Q: The target is the ribosomal processing cysteine protease Prp from an unclassified Clostridium, possibly just one domain of it: MTTVHIGACAVELKGHADAPRNEQDHDLVCAAISALTCTLAEVVRRAYVAGALLCEPQIKISPGNVCICCAPMANESTVLAAFTFFRCGMEILAESYPGHIQIS

The starting design is a 91-residue minibinder: FSLEDLEMIFKILLKPLIRVFKDDDDLRKILEEVEKRLEKTKDKKDLFDLVKKVLKKASEEIKKTDDGTGKALLTVFYIQFEVILKILIEM

Here is the predicted structure of the unmutated complex.
């Protein structure tokens, strides 16, 4: 079970989806979650480099523990779009894999 | 990851993209074409080439778009495909 908290500028993800694995012991749901988190982290990193954040973002990504938090400037829309996209992706995954993902 | 695994991951990631961009006719059509081509891929090289084509087209649309919200969404779209490409290269 993966638990996910998604705010406007903050994501916290705990645990593992424990979805059925393929023949090579790959957890495809965890791989998709990792791709979504990597995209969010990259958008946040680029925004920081571009001077679009008020302070240094928190980006912590480890097995079963993700925290991505930032403070975008008032006119920054790409970071907010990325958090919205992340929520949409997680909602679709939760619909597709009931009992593996909990969103709050 | 096998080709079937990569196609499944790609299909999972396409769903939120299609939902988010449903009201952008140009991007929706690109995403629908990608979804159709994904069904026809026969090896990892085909999938790699598909992702490269998407990145090129997304880059062109970003340059054309003056709308700030549209540009923001296109940027997220582009970075998502860069992440997908990175996953493909590491395999």
């Amino acid at each position: 079970m993966t638990t996910v908290h998604i705010g406007a500028c903050a994501v916290e993800l705990k645990g593992h989806a424990d979805a059925p694995r393929n023949e090579q012991d790959h957890d495809l749901v965890c791989a998709a979650i990792s791709a979504l988190t990597c995209t969010l982290a990259e958008v946040v990193r680029r925004a920081y480099v571009a001077g679009a954040l008020l302070c240094e973002p928190q980006i912590k990504i480890s097995p079963g523990n993700v925290c991505i938090c930032c403070a975008p400037m008032a006119n920054e829309s790409t970071v907010l779009a990325a958090f919205t996209f992340f929520r949409c992706g997680m909602e679709i995954l939760a619909e597709s894999y009931p009992g593996h993902i909990q969103i709050s | 990851f096998s080709l079937e695994d990569l196609e499944m991951i790609f299909k999972i990631l396409l769903k939120p993209l299609i939902r988010v961009f449903k009201d952008d006719d140009d991007l929706r059509k690109i995403l629908e074409e990608v979804e159709k081509r994904l069904e026809k891929t026969k090896d990892k090289k085909d999938l790699f080439d598909l992702v490269k084509k998407v990145l090129k087209k997304a880059s062109e649309e970003i340059k054309k778009t003056d709308d700030g919200t549209g540009k923001a969404l296109l940027t997220v779209f582009y970075i998502q495909f860069e992440v997908i490409l990175k996953i493909l290269i590491e395999m």

Where do they meet?

A: Binder helices 1 and 4 lie against a mostly helical, largely nonpolar site. Helix 1 covers target residues including Leu28, Ala35, Phe85 and Ile92, while helix 4 reaches Thr39, Thr78, Ala81 and Phe85. Salt bridges join binder Arg19 to target Glu95 and binder Glu82 to target Arg46. All structures and binding outcomes here are computational estimates, not measurements. Each trial alters the best design so far, the parent sequence, and is compared with it.

Q: The first trial changes binder Val76 to Glu. In helix 4, the valine rests against target Ala81, Ala82 and Phe85. What happens?

A: The variant is far less likely to bind, by the model, and has no reliable pose. Burying a carboxylate among nonpolar groups probably strips it of water without supplying a partner.

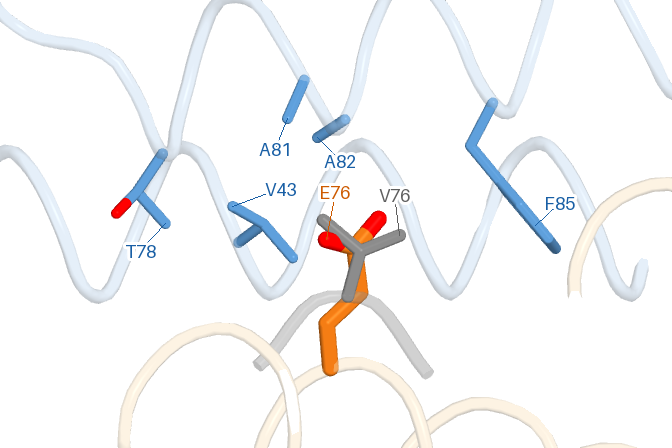
Val76 to Glu near target Ala81, Ala82 and Phe85, with the old side chain gray, the new one orange and target residues blue. The close-ups each come from a single predicted structure, whose polar contacts are dashed; the text counts only contacts that most of the models share.

Q: What about Ile9 to Val together with Ala72 to Glu? Ile9, in helix 1, touches target Leu28 and Ala31; Ala72, in helix 4, touches target Ser77 and Thr78.

A: The pair ranks worse, and the binder's placement becomes uncertain. Valine may give up some packing, or glutamate may crowd its neighbors, but their effects cannot be separated.

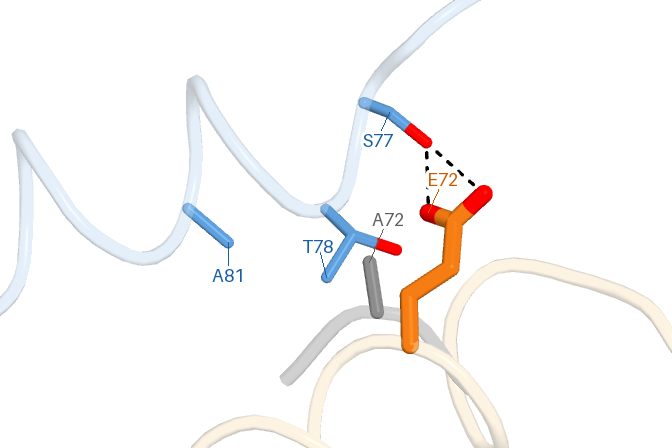
Ala72 to Glu beside target Ser77, Thr78 and Ala81.

Q: Binder Val83, in helix 4, sits against target Ala35, Cys38 and Thr39. How does Val83 to Arg fare?

A: It is computed to be unfavorable. No dependable contacts emerge, though a long, charged side chain plausibly fits poorly among these small residues.

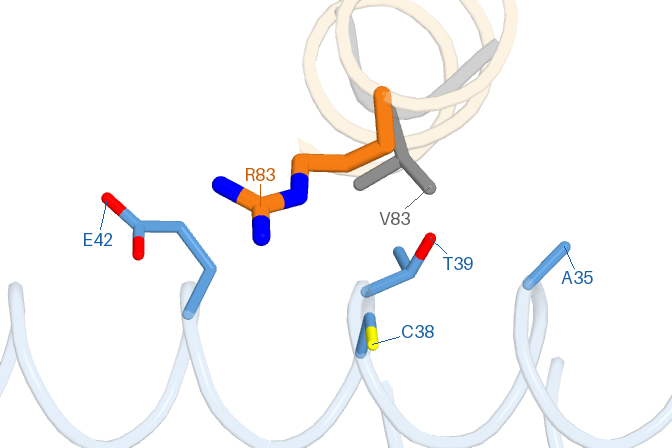
Val83 to Arg with target Ala35, Cys38, Thr39 and Glu42.

Q: And Ala72 to Met alone, where the alanine meets target Ser77 and Thr78?

A: That is expected to be a weaker binder. The model cannot place it with confidence; there may be little room beyond alanine's methyl group.

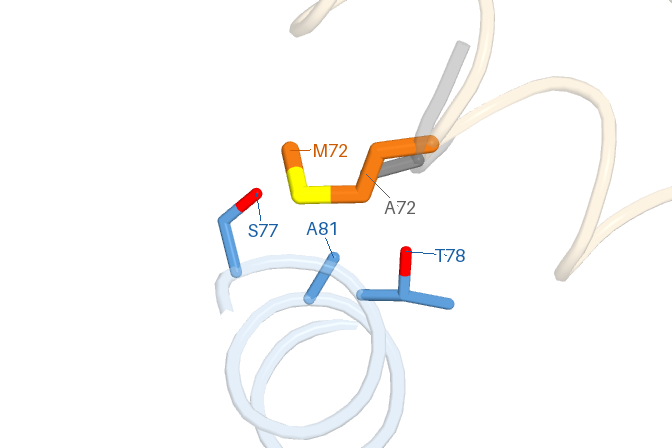
Ala72 to Met near target Ser77, Thr78 and Ala81.

Q: In binder helix 1, Pro16 nestles against target Phe85, Cys88, Gly89 and Ile92. What does Pro16 to Ser do?

A: It is predicted to destabilize the complex, leaving the pose unresolved. Proline often strains a helix, but its ring probably supplies nonpolar packing that a small, polar serine cannot.

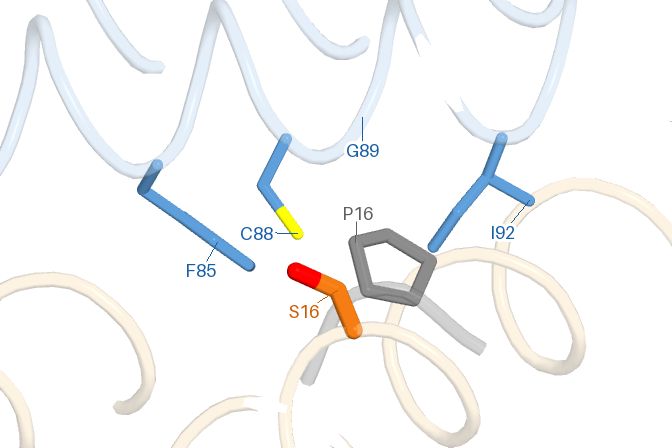
Pro16 to Ser facing target Phe85, Cys88, Gly89 and Ile92.

Q: Back at the contact with target Ser77 and Thr78, what about binder Ala72 to Leu?

A: It ranks far worse, with no trustworthy bound arrangement. Crowding would fit all three replacements, and branched leucine may be less able to bend away than methionine or glutamate.

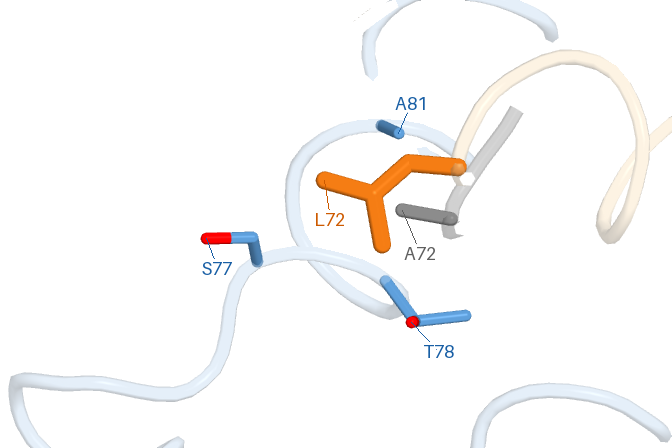
Ala72 to Leu alongside target Ser77, Thr78 and Ala81.

Q: How about Pro16 to Phe, replacing the ring that lies on target Phe85, Cys88, Gly89 and Ile92?

A: A much weaker binder is expected. Its contacts are uncertain, but the aromatic ring may be too bulky for this spot. The starting design remains the parent sequence.

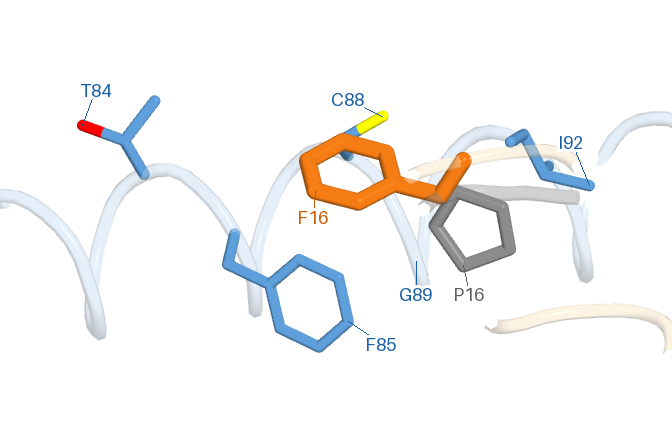
Pro16 to Phe, overlaid on the parent sequence's pose, near target Phe85, Cys88, Gly89 and Ile92.

Q: Binder Ile87, in helix 4, only grazes target Ala35. What comes of Ile87 to Met?

A: The design ranks far better and becomes the parent sequence. Met87 now packs against target Ala35, probably because its longer, unbranched side chain spans a gap that isoleucine leaves open.

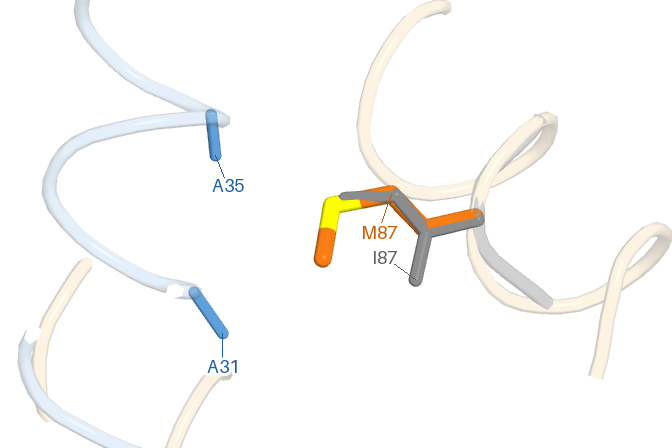
Ile87 to Met near target Ala31 and Ala35.

Q: The next trial pairs Phe1 to Leu with Gln80 to Glu. Phe1, in a loop, touches target Ala31. Gln80, in helix 4, hydrogen-bonds to target Thr39 and lies against it and Phe85. What is predicted?

A: Essentially no change, so neither substitution is kept. Leu1 makes no lasting target contact, while Glu80 retains the Thr39 hydrogen bond and the packing, plausibly because it resembles glutamine in shape. Opposing effects could also be canceling.

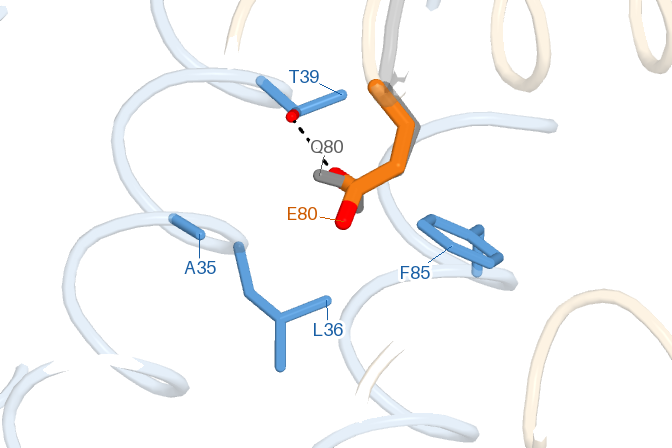
Gln80 to Glu among target Ala35, Leu36, Thr39 and Phe85.

Q: And Ile79 to Tyr? This helix 4 isoleucine contacts target Thr39, Glu42, Val43 and Arg46.

A: By the model, binding is less likely. Tyr79 still meets target Val43 and Arg46 and adds a hydrogen bond to the arginine, but loses Thr39 and Glu42. The new bond apparently does not repay the lost packing.

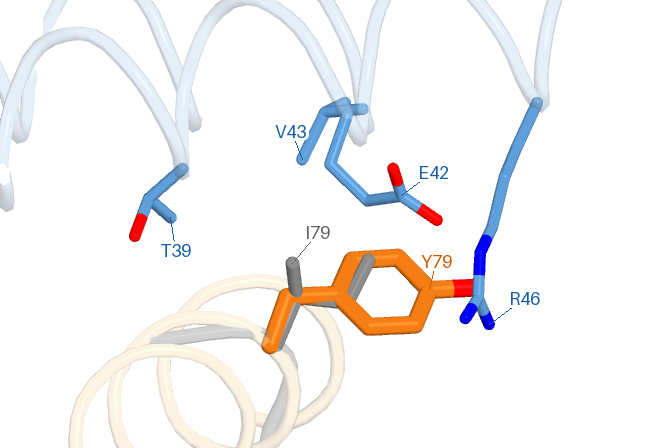
Ile79 to Tyr with target Thr39, Glu42, Val43 and Arg46.

Q: Binder Leu73, also in helix 4, leans on target Ala81. How does Leu73 to Phe compare?

A: It ranks about level with the parent sequence, which stays. Phe73 touches target Thr84 as well as Ala81, but the added contact brings no evident benefit.

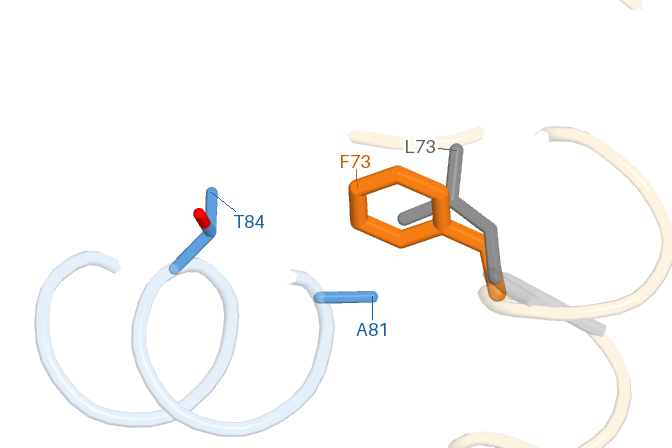
Leu73 to Phe beside target Ala81 and Thr84.

Q: What about Gln80 to Lys, at the glutamine that hydrogen-bonds to target Thr39 and touches Phe85?

A: This is computed to be strongly unfavorable, and no convincing pose results. Since glutamate appears tolerated, charge as such is an unlikely explanation; lysine's length or positive amine may not suit the space by target Thr39.

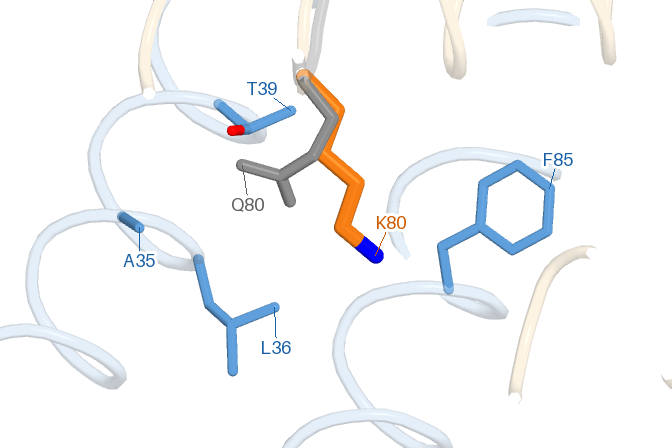
Gln80 to Lys among target Ala35, Leu36, Thr39 and Phe85.

Q: And Pro16 to Ile, again at the contact with target Phe85, Cys88, Gly89 and Ile92?

A: The substitution is predicted to stabilize the complex and joins Met87 in the parent sequence. Ile16 lies on target Gly89, Ile92 and Leu93, while binder Ile12 loses target Leu93 and binder Lys15 loses target Ile92. Taken with serine and phenylalanine, this suggests a preference for a medium-sized nonpolar side chain. Isoleucine also restores a backbone NH, which may help the helix, though serine does that too.

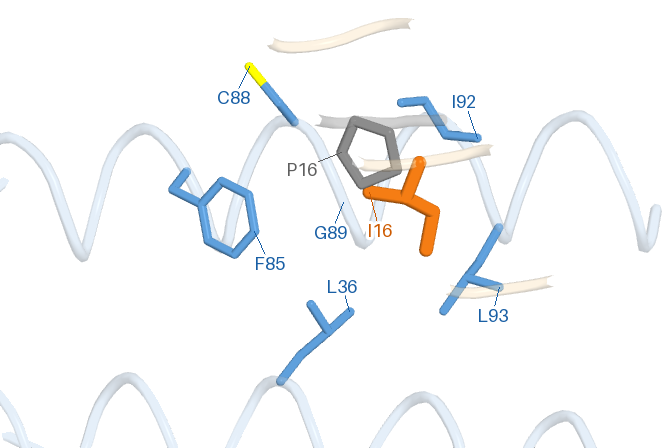
Pro16 to Ile near target Phe85, Cys88, Gly89, Ile92 and Leu93.

Q: Asp66 lies in a binder loop without persistent target contact. What does Asp66 to Lys do?

A: Predicted binding is much the same, and aspartate stays. Lysine does not engage the target either, which probably explains why reversing the charge matters so little.

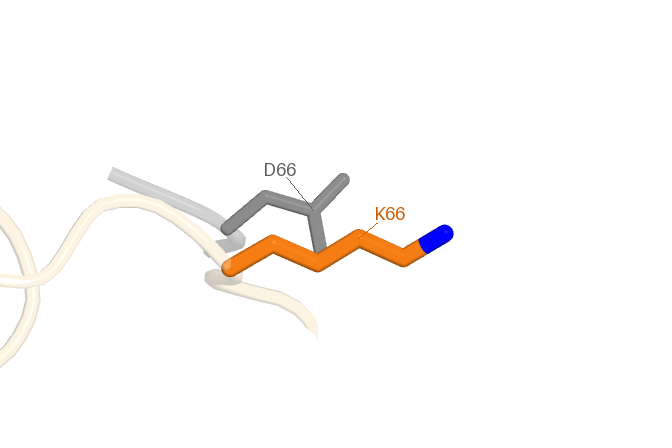
Asp66 to Lys, with no target residue near enough to show.

Q: What about Met8 to Phe with Leu13 to Phe, both in helix 1? Met8 touches target Leu28, and Leu13 touches target Ala35 and Leu36.

A: This is expected to be a far stronger binder, and both enter the parent sequence. Phe8 spreads across target Leu28, Ala32, Leu93 and Tyr97, while Phe13 keeps the leucine's partners. Binder Phe1, Glu4 and Asp5 gain contacts with target Ser34, Leu28 and Ala31, respectively. Binder Ile9 leaves target Leu28, binder Ile79 leaves target Thr39, and binder Gln80 loses a hydrogen bond to the backbone of target Ala35. The rings likely cover the nonpolar surface more fully, but neither can be credited alone.

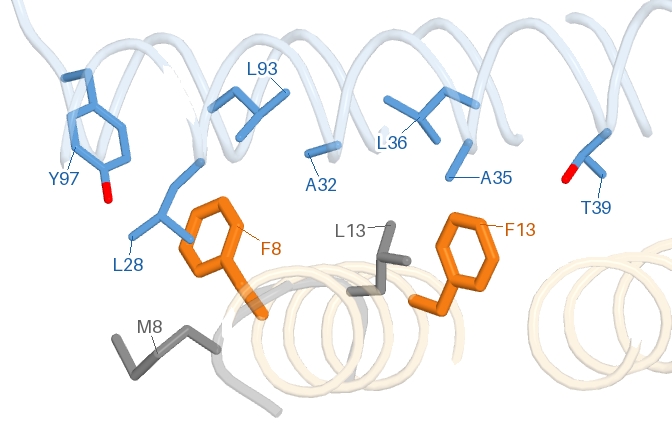
Met8 to Phe and Leu13 to Phe with target Leu28, Ala32, Ala35, Leu36, Leu93 and Tyr97.

Q: Binder Leu73 now rests on target Phe85. How does Leu73 to Val fare?

A: It is computed to be roughly neutral and is not carried forward. Val73 keeps that contact. With phenylalanine also tolerated earlier, this position seems fairly indifferent to the size of a nonpolar side chain.

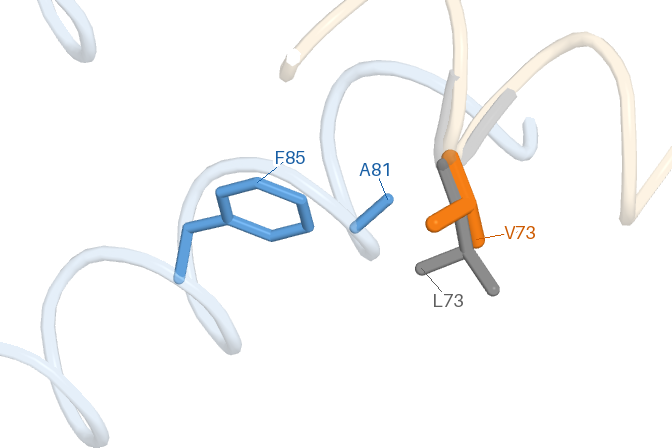
Leu73 to Val near target Ala81 and Phe85.

Q: Which design is best overall?

A: The one combining Met8 to Phe, Leu13 to Phe, Pro16 to Ile and Ile87 to Met. It ranks far better than the start, and its interface is predicted with confidence. Its sequence is: FSLEDLEFIFKIFLKILIRVFKDDDDLRKILEEVEKRLEKTKDKKDLFDLVKKVLKKASEEIKKTDDGTGKALLTVFYIQFEVILKMLIEM

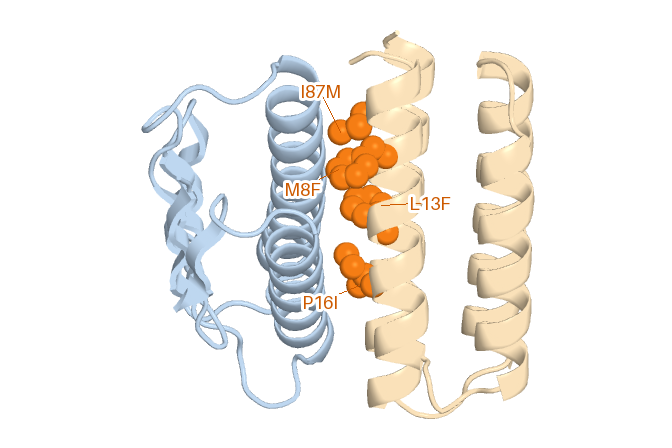
The whole final complex, with the target pale blue, the binder pale orange and side chains that differ from the start as orange spheres.

Q: What does this target want from a binder?

A: The predictions favor two helices with nonpolar side chains sized to the surface. On binder helix 1, that means aromatic rings at 8 and 13, supported only as a pair, over target Leu28, Ala32, Ala35 and Leu36, and a medium aliphatic residue at 16 against target Gly89 and Ile92.

On helix 4, they favor methionine's reach at 87, a small alanine at 72, compact valines at 76 and 83, isoleucine at 79, and glutamine or perhaps glutamate at 80. The salt bridges from binder Arg19 and Glu82 persist, though their contribution is untested, and positions 66 and 73 look permissive.

They argue against glutamate at 76, arginine at 83, lysine at 80, tyrosine at 79, added bulk at 72, and either a small polar residue or a large aromatic one at 16.